Mutating a nanobody against a DUF2171 domain-containing protein

The target is a DUF2171 domain-containing protein from a Chloroflexota bacterium.

Target sequence: MTDAPNEHAPEARADGSPRVGATLAGAGGRRIGRVDAVFADYLLVRTAGLLPVDLYVPRVEVAGEGDRLAVEIGPDEAYARWHRPLKRAPHD

Starting nanobody, numbered sequentially along the chain rather than by an antibody scheme: EVKLVESGGGLVQPGGSLRLSCAASGSSVKFVIMGWYRQTPGKQRDLVADIMSDGATNYGDSVKGRFTISRDNTKNTVYLQMNSLKPEDTAVYYCYGEVKGRPAYWGQGTQVTVSS

A model of the two together, with the target as the first chain:
């Protein structure tokens, strides 16, 4: 007989942080990419497909936590707004 | 304070149906995503289904074709129609909602039991 407590906790943690590796979805549920890095104000998101690019996604636009992340614009608009070259130099 | 309130759980025979509802209580917020996870004892939670404010749906593989998610944005309510229920669908079903720039909101869960 065991009277040890069972660990049945749901994953209802509210740490709020996006996780590296999470998939970012956009409008229409279309996949935008996968999180490569988490910064204070932005996520670095690598797009899917044959020619991956980097997107700098503002964290204020992101809904969700952990592995469940979304923005309200589609992949084309995300690319237009948030695409930056691999090494973006604001001073160039 | 915003709370998510689930209803509709219960005991059902294999092959039966249940409809879950989850409504935001308190101050309204705009949920970008609303949906459901489920958890059995000793296992990690599994995505069941979720739906974006624009109507786009996402289903876990084990429920595709049997479950249908829908939402009413004016009532901040999400629904899960569960058909052709199987014993392996037995779990606690947790409602959740995601808003921009904040952690997700979670309900307290409702038990669904499928047994003959």
């Amino acid at each position: 007989m065991t009277d040890a407590p069972n660990e049945h906790a749901p994953e209802a943690r509210a740490d709020g942080s996006p996780r590296v590796g999470a998939t970012l979805a956009g409008a229409g549920g279309r996949r935008i990419g996968r999180v490569d890095a988490v910064f204070a104000d932005y996520l670095l998101v690598r797009t899917a497909g044959l020619l991956p690019v980097d997107l700098y996604v503002p964290r204020v636009e992101v809904a969700g936590e952990g592995d469940r992340l979304a923005v309200e614009i589609g992949p084309d608009e995300a690319y237009a707004r948030w695409h930056r070259p691999l090494k973006r130099a604001p001073h160039d | 304070e915003v709370k998510l309130v689930e209803s509709g759980g219960g005991l059902v025979q294999p092959g039966g149906s249940l409809r879950l509802s989850c409504a935001a209580s308190g101050s309204s917020v705009k949920f970008v995503i609303m949906g459901w996870y489920r958890q059995t004892p000793g296992k990690q939670r599994d995505l069941v289904a979720d739906i974006m404010s624009d109507g786009a749906t996402n289903y876990g593989d084990s429920v595709k074709g049997r479950f249908t998610i829908s939402r009413d944005n004016t009532k901040n309510t999400v629904y899960l129609q569960m058909n052709s229920l199987k014993p392996e669908d037995t779990a606690v079903y947790y409602c959740y909602g995601e808003v921009k720039g904040r952690p997700a909101y979670w309900g307290q869960g409702t038990q669904v039991t499928v047994s003959s």

Every structure here is computed, and every statement about binding is a prediction drawn from those structures, with nothing measured.

1. The starting nanobody is the first incumbent, the best design so far. The first candidate mutates its Tyr96 to Asp, in CDR3, where the tyrosine only grazes target Arg68. The result is a large predicted loss, and the candidate cannot be placed reliably on the target. So light a contact does not explain the damage; a short, charged side chain may simply be hard to accommodate here.

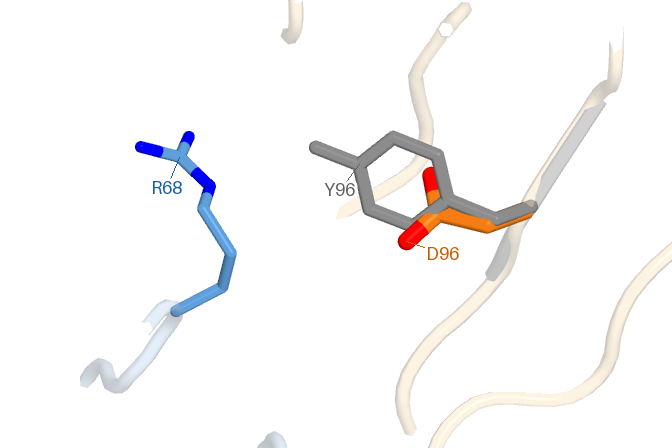
Tyr96 to Asp, overlaid on the incumbent's pose near target Arg68, with the old side chain gray, the new one orange and target residues blue. In every panel, a dashed line is a polar contact in that particular model; the text goes by what most predictions agree on, which may be fewer bonds.

2. Nanobody Val32, in CDR1, rests against target Ala63 and Glu72. Mutating Val32 to Ile is predicted to be damaging. Isoleucine touches the same two residues, so the contacts offer no explanation, though its extra carbon may crowd a space that valine already fills.

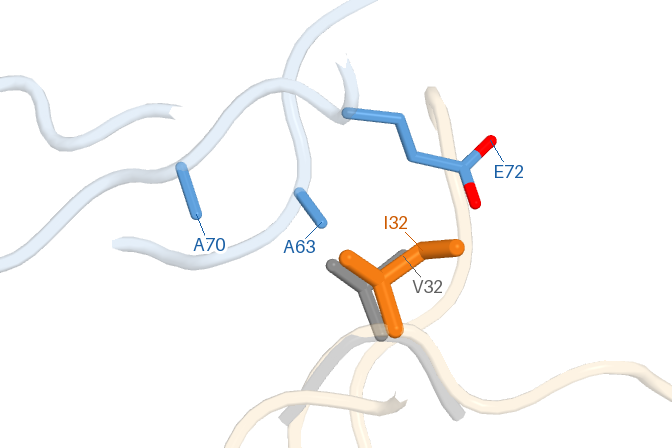
Val32 to Ile, with target Ala63, Ala70 and Glu72.

3. In CDR2, Asp50 forms a salt bridge with Arg68, on a target loop. The candidate carries Asp50 to Glu. A large predicted loss follows, with no dependable pose. Since the charge is unchanged, geometry is the likely cause: one more methylene could carry the carboxylate past the spot where it best meets the arginine.

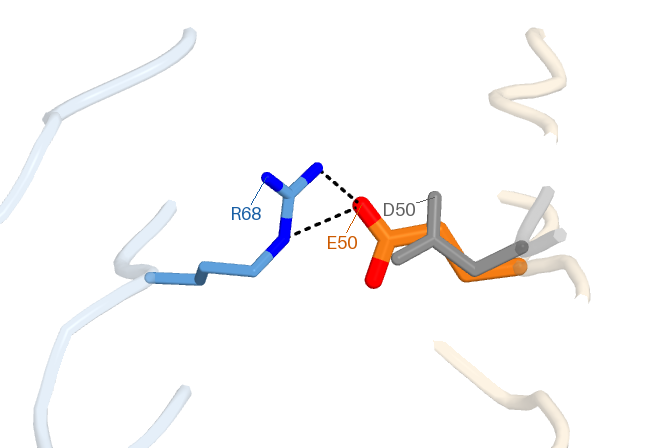
Asp50 to Glu, with target Arg68.

4. The next mutation is Val32 to Ser, again at the CDR1 residue lying against target Ala63 and Glu72. It is predicted to be severely damaging, and the complex has no well-defined arrangement. Serine is smaller and polar, and probably cannot supply valine's nonpolar packing. Together with the isoleucine result, this suggests a need for a hydrophobic side chain of just the right size.

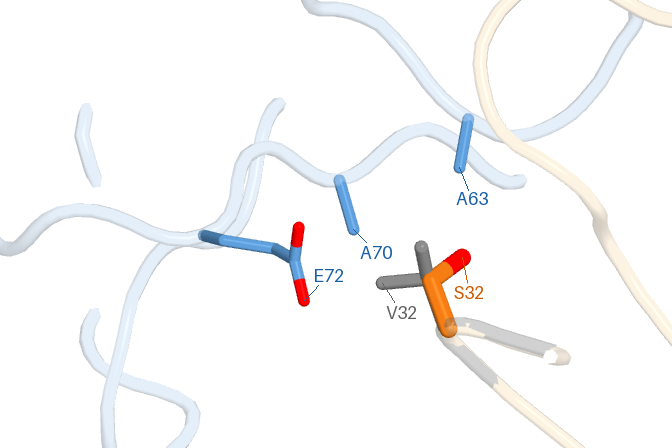
Val32 to Ser, overlaid on the incumbent's pose, with target Ala63, Ala70 and Glu72.

5. Two CDR3 mutations come together, Glu98 to Asp and Lys100 to Val. Glu98 lies against target Ala63 and Gly64, while Lys100 both touches and forms salt bridges with target Glu61 and Glu72. The pair brings a large predicted loss and leaves the pose uncertain. Valine cannot neutralize either glutamate, a plausible cause, although this candidate does not separate the two mutations.

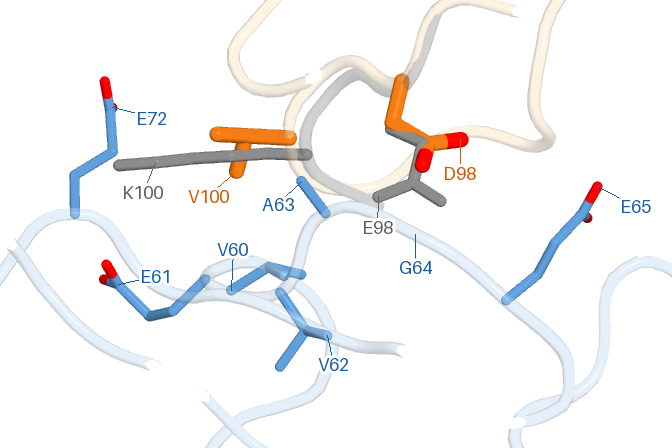
Glu98 to Asp and Lys100 to Val, with target Val60 through Glu65 and Glu72.

6. This candidate combines Asp54 to Thr in CDR2 with Gly101 to Trp in CDR3. Asp54 hydrogen-bonds to the backbone of target Gly28, and Gly101 makes a backbone-to-backbone hydrogen bond with target Val62. The combination is predicted to be highly damaging, with no trustworthy pose. Tryptophan may not fit where two main chains approach so closely, and threonine may lose the Gly28 bond; either could be responsible.

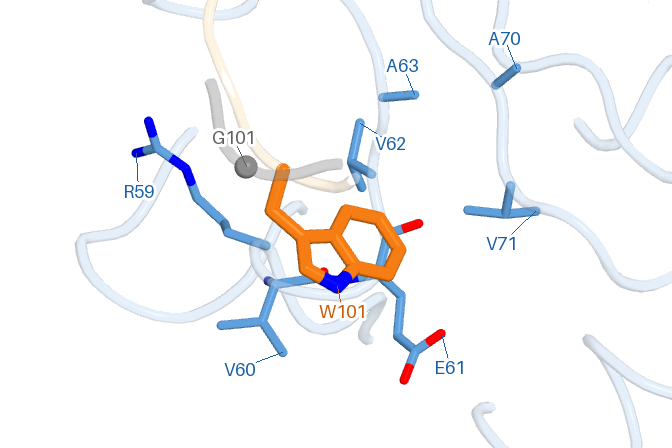
Gly101 to Trp, overlaid on the incumbent's pose, with target Arg59 through Ala63, Ala70 and Val71.

7. Asp50 to Ala returns to the nanobody's salt-bridge partner for target Arg68. The predicted loss is large, and no clear binding mode emerges. Alanine removes the charge, whereas glutamate kept it at a different reach. Both fare badly, so the position appears to need aspartate's charge and length together.

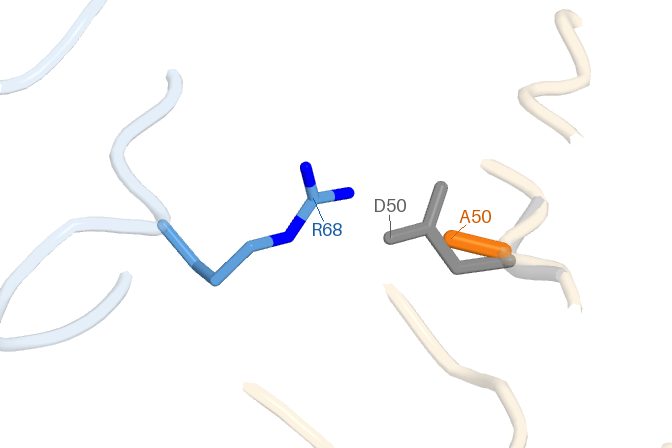
Asp50 to Ala, overlaid on the incumbent's pose, with target Arg68.

8. Arg102 of CDR3 only brushes target Gly64. Mutating Arg102 to Ser gives a predicted loss. Serine makes no consistent contact with the target, but so faint an interaction accounts for little. The arginine may instead contribute through loop shape or longer-range attraction to nearby target glutamates.

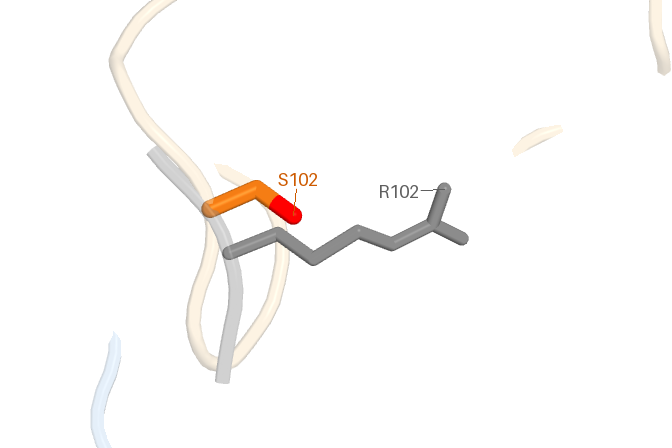
Arg102 to Ser, with no target residue close enough to be drawn.

9. Glu98 to Asp is paired with Ala104 to Asn, both in CDR3. In the incumbent, Glu98 sits against target Ala63 and Gly64, and Ala104 against target Glu65. The pair is predicted to be advantageous and is carried forward in a new incumbent. Asp98 keeps both contacts, while Asn104 still touches Glu65 and adds a hydrogen bond to it from its own backbone. CDR3 may sit better along this target loop, though neither mutation can claim the credit alone. That Asp98 is acceptable here points toward Lys100 to Val as the trouble in candidate 5.

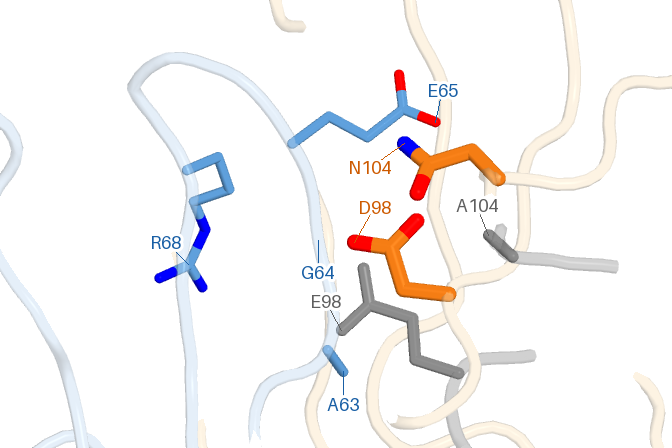
Glu98 to Asp and Ala104 to Asn, with target Ala63, Gly64, Glu65 and Arg68.

10. The candidate carries Asn58 to Tyr in CDR2 and Gly101 to Ala in CDR3. Asn58 lightly touches target Arg68, and Gly101 holds the main-chain bond to target Val62. The outcome is a predicted loss, and the pose shifts. Tyr58 settles against Arg68, while Ala101 keeps the Val62 bond and, like nanobody Lys100, now touches target Val60. Nanobody Ile33 reaches target Ala63, and Asp98 trades packing against target Gly64 for a bond to its backbone. Asn104, however, loses both interactions with target Glu65. Added bulk at either site may displace the nanobody at a cost the new contacts do not repay.

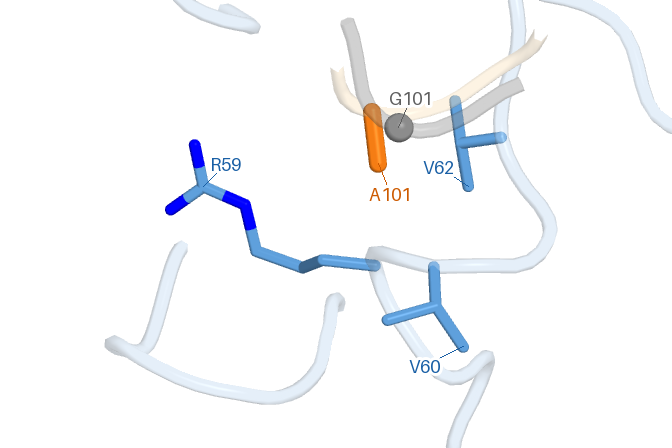
Gly101 to Ala, with target Arg59, Val60 and Val62.

11. Lys100 to Leu and Pro103 to Ser are tried together in CDR3. The lysine bridges target Glu61 and Glu72, and the proline just reaches target Glu65. They are predicted to be severely damaging, and the pose becomes unreliable. As with valine, an uncharged residue at position 100 probably leaves two acids without a partner, although losing proline could also loosen the loop.

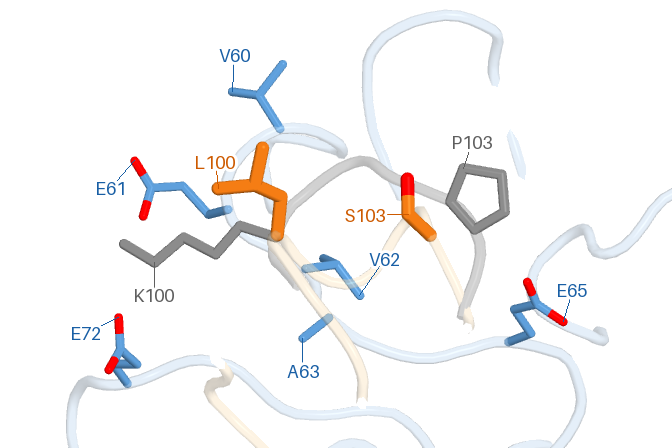
Lys100 to Leu and Pro103 to Ser, overlaid on the incumbent's pose, with target Val60 through Ala63, Glu65 and Glu72.

12. Gly101 to Phe changes only the CDR3 residue whose backbone pairs with target Val62. This is a large predicted loss, without a credible pose. Every candidate with a side chain here has fared worse, and this one isolates the position. Glycine probably permits a close approach or a backbone conformation that larger residues disturb.

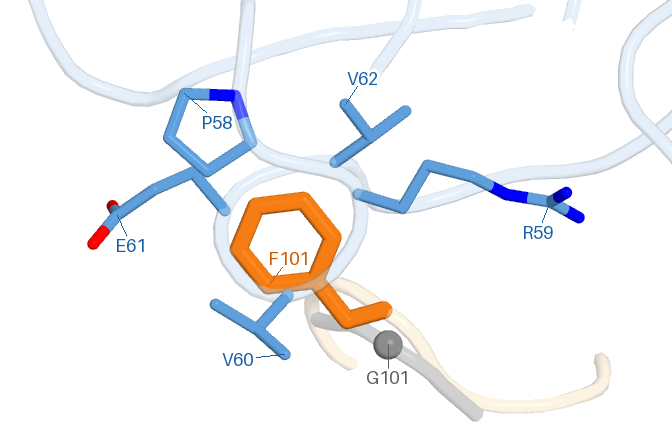
Gly101 to Phe, overlaid on the incumbent's pose, with target Pro58 through Val62.

13. Met52 to Arg in CDR2 accompanies Asp98 to Ser in CDR3. Met52 skims target Gly26, Gly29, Ala70 and Val71, and Asp98 lies against target Ala63 and Gly64. A predicted gain results, and both mutations pass into the new incumbent. Arg52 touches Gly26 and hydrogen-bonds to the backbones of Gly26 and Val71, while Ser98 retains only the Ala63 contact. Elsewhere, nanobody Tyr96 gains a hydrogen bond to target Arg68, and nanobody Trp106 gains one to target Glu65. The new bonds may help, as may removing a negative charge near Glu65, but the effects cannot be separated.

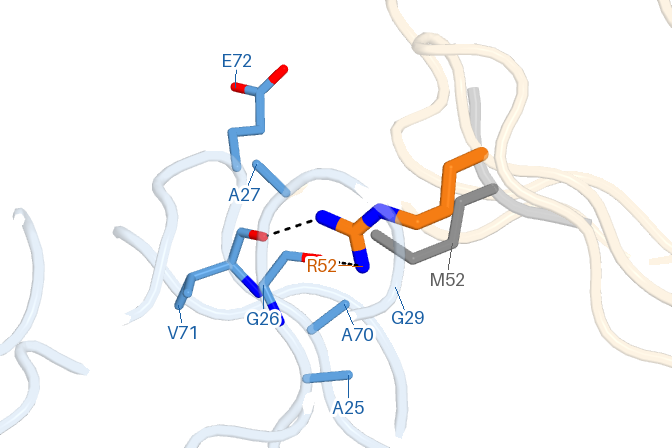
Met52 to Arg, with target Ala25 through Ala27, Gly29 and Ala70 through Glu72.

14. The mutations are Lys30 to Ser in CDR1 and Asn104 to Ala in CDR3. Lys30 forms a salt bridge with target Glu72, and Asn104 touches and backbone-bonds to target Glu65. Together they are predicted to be damaging. Ser30 has no stable target contact, and the bond from nanobody Tyr96 to target Arg68 disappears. Ala104 keeps both Glu65 interactions, so that backbone bond does not require asparagine. The missing salt bridge could matter, but so could a subtler role for the asparagine side chain.

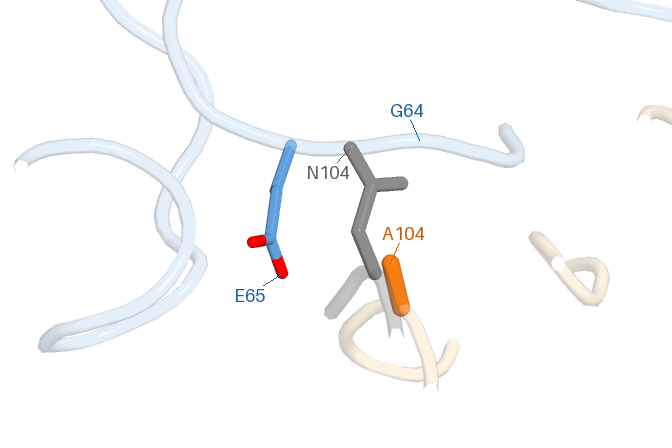
Asn104 to Ala, with target Gly64 and Glu65.

15. Ile33 to Trp in CDR1 is combined with Arg52 to Gln in CDR2. Ile33 rests on target Ala70, and Arg52 bonds to the backbones of target Gly26 and Val71. The candidate shows a predicted loss. Trp33 spreads across target Arg68, Leu69 and Ala70, and Gln52 bonds to the backbones of target Gly26, Gly28 and Gly29. These broader contacts do not explain the decline; both residues border Ala70, so the large ring may crowd a shared space.

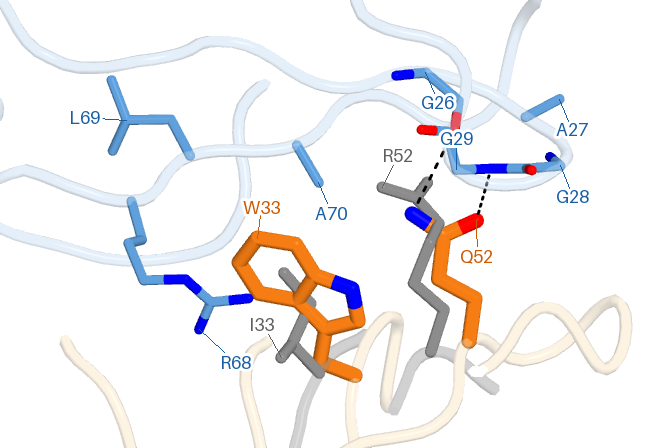
Ile33 to Trp and Arg52 to Gln, with target Gly26 through Gly29 and Arg68 through Ala70.

16. Arg52 to Leu is tested alone, replacing the CDR2 side chain that bonds to the target backbone at Gly26 and Val71. It is predicted to be advantageous, and the candidate becomes the incumbent. Leu52 makes only light contact with target Gly26, Gly29, Arg68 and Ala70. Nanobody Asn58 now leans on Arg68, while the hydrogen bonds from nanobody Tyr96 and Trp106 are lost. The contacts alone do not account for the gain. A compact nonpolar residue may cost less to bury in this glycine- and alanine-rich patch, and it puts no positive charge near Arg68.

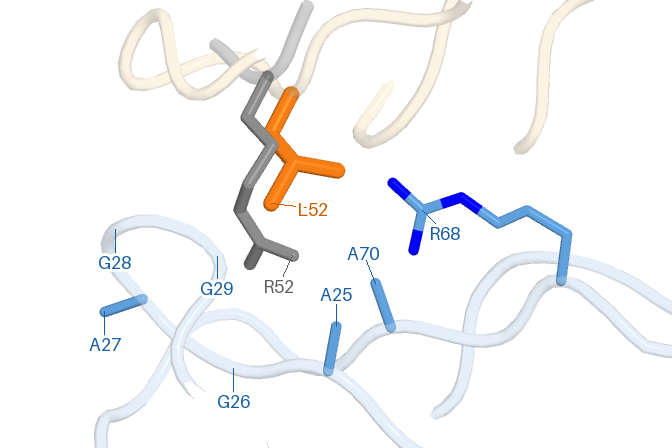
Arg52 to Leu, with target Ala25 through Gly29, Arg68 and Ala70.

17. This candidate carries Lys100 to Arg and Asn104 to Ala in CDR3. The lysine pairs with target Glu61 and Glu72, and the asparagine engages target Glu65. A predicted loss follows, although both new residues preserve those interactions. Nanobody Ser98 gains a hydrogen bond to the backbone of target Gly64, and Trp106 regains its bond to Glu65. However, nanobody Ile33 leaves target Ala70, and framework Arg45 comes near the like-charged target Arg13. The bulkier arginine may nudge the interface, but Ala104, also present in candidate 14, could equally be the cause.

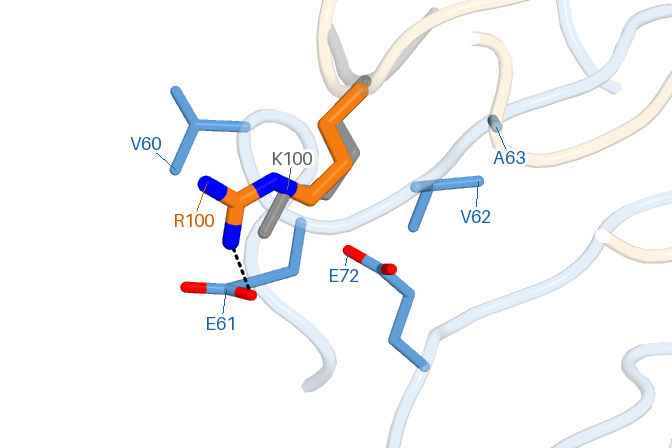
Lys100 to Arg, with target Val60 through Ala63 and Glu72.

18. Lys30 to Asn in CDR1 joins Tyr96 to Gln in CDR3. Lys30 has its salt bridge to target Glu72, and Tyr96 has glancing contact with target Arg68. The pair is predicted to be tolerated, with little change either way, and the incumbent stays. Asn30 hardly reaches Glu72, Gln96 has no persistent target contact, and nanobody Asn104 adds a hydrogen bond to target Glu65. Neither the Lys30 salt bridge nor the Tyr96 ring seems essential in this setting. That suggests aspartate itself was the problem in candidate 1, and casts more suspicion on Ala104 in candidate 14.

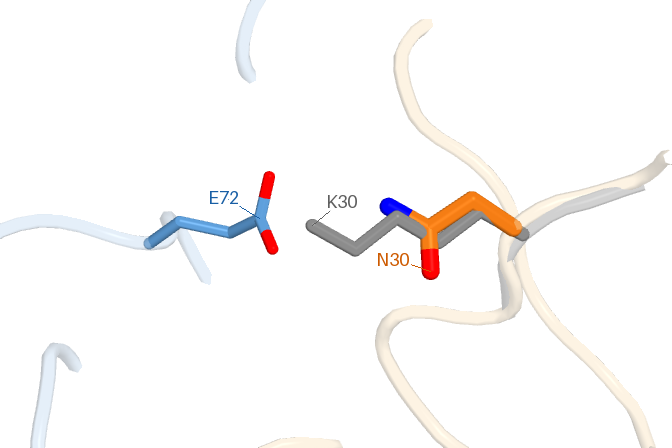
Lys30 to Asn, with target Glu72.

The best design overall is candidate 16, a large predicted gain over the start, with a confidently modelled interface. Its net mutations are Met52 to Leu, Glu98 to Ser and Ala104 to Asn.

Final sequence: EVKLVESGGGLVQPGGSLRLSCAASGSSVKFVIMGWYRQTPGKQRDLVADILSDGATNYGDSVKGRFTISRDNTKNTVYLQMNSLKPEDTAVYYCYGSVKGRPNYWGQGTQVTVSS

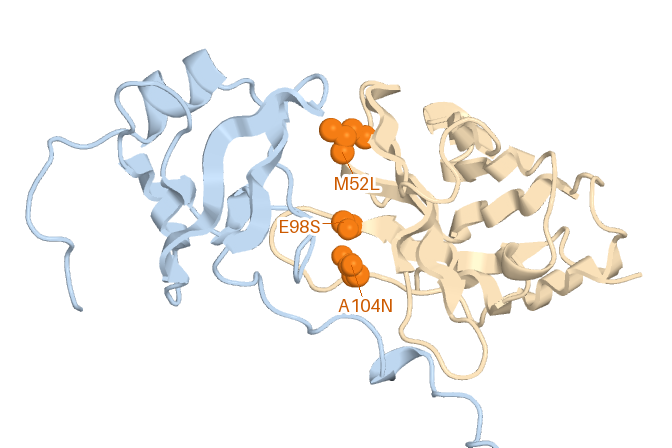
The whole final complex, with the target pale blue, the nanobody pale orange and the side chains that differ from the start as orange spheres.

Against this target, the predictions favor a nanobody with well-placed charges and compact side chains. The clearest preferences are aspartate at nanobody position 50, paired with target Arg68; valine at 32, against target Ala63 and Glu72; and glycine at 101, backbone-bonded to target Val62. A positive residue at 100 also appears important for bridging target Glu61 and Glu72. Lysine fares best there, although its replacements were all tested with a second mutation.

Around this core, the predictions favor leucine over arginine at nanobody position 52, and arginine over serine at 102. With less certainty, they favor small, neutral serine at 98 beside target Ala63, and asparagine at 104 beside target Glu65. Nanobody Ile33 on target Ala70, Asp54 and Ala56 at target Gly28, Asn58 on target Arg68, and Ser53 and Lys30 at target Glu72 complete the modelled interface, though Lys30 appears replaceable.

The predictions argue against added bulk at nanobody position 101, a larger or polar residue at 32, a longer or uncharged one at 50, a hydrophobic one at 100 and aspartate at 96. They also caution against adding contacts for their own sake: the candidates with new aromatic rings at 33 and 58 touch more target residues yet are predicted to bind less well.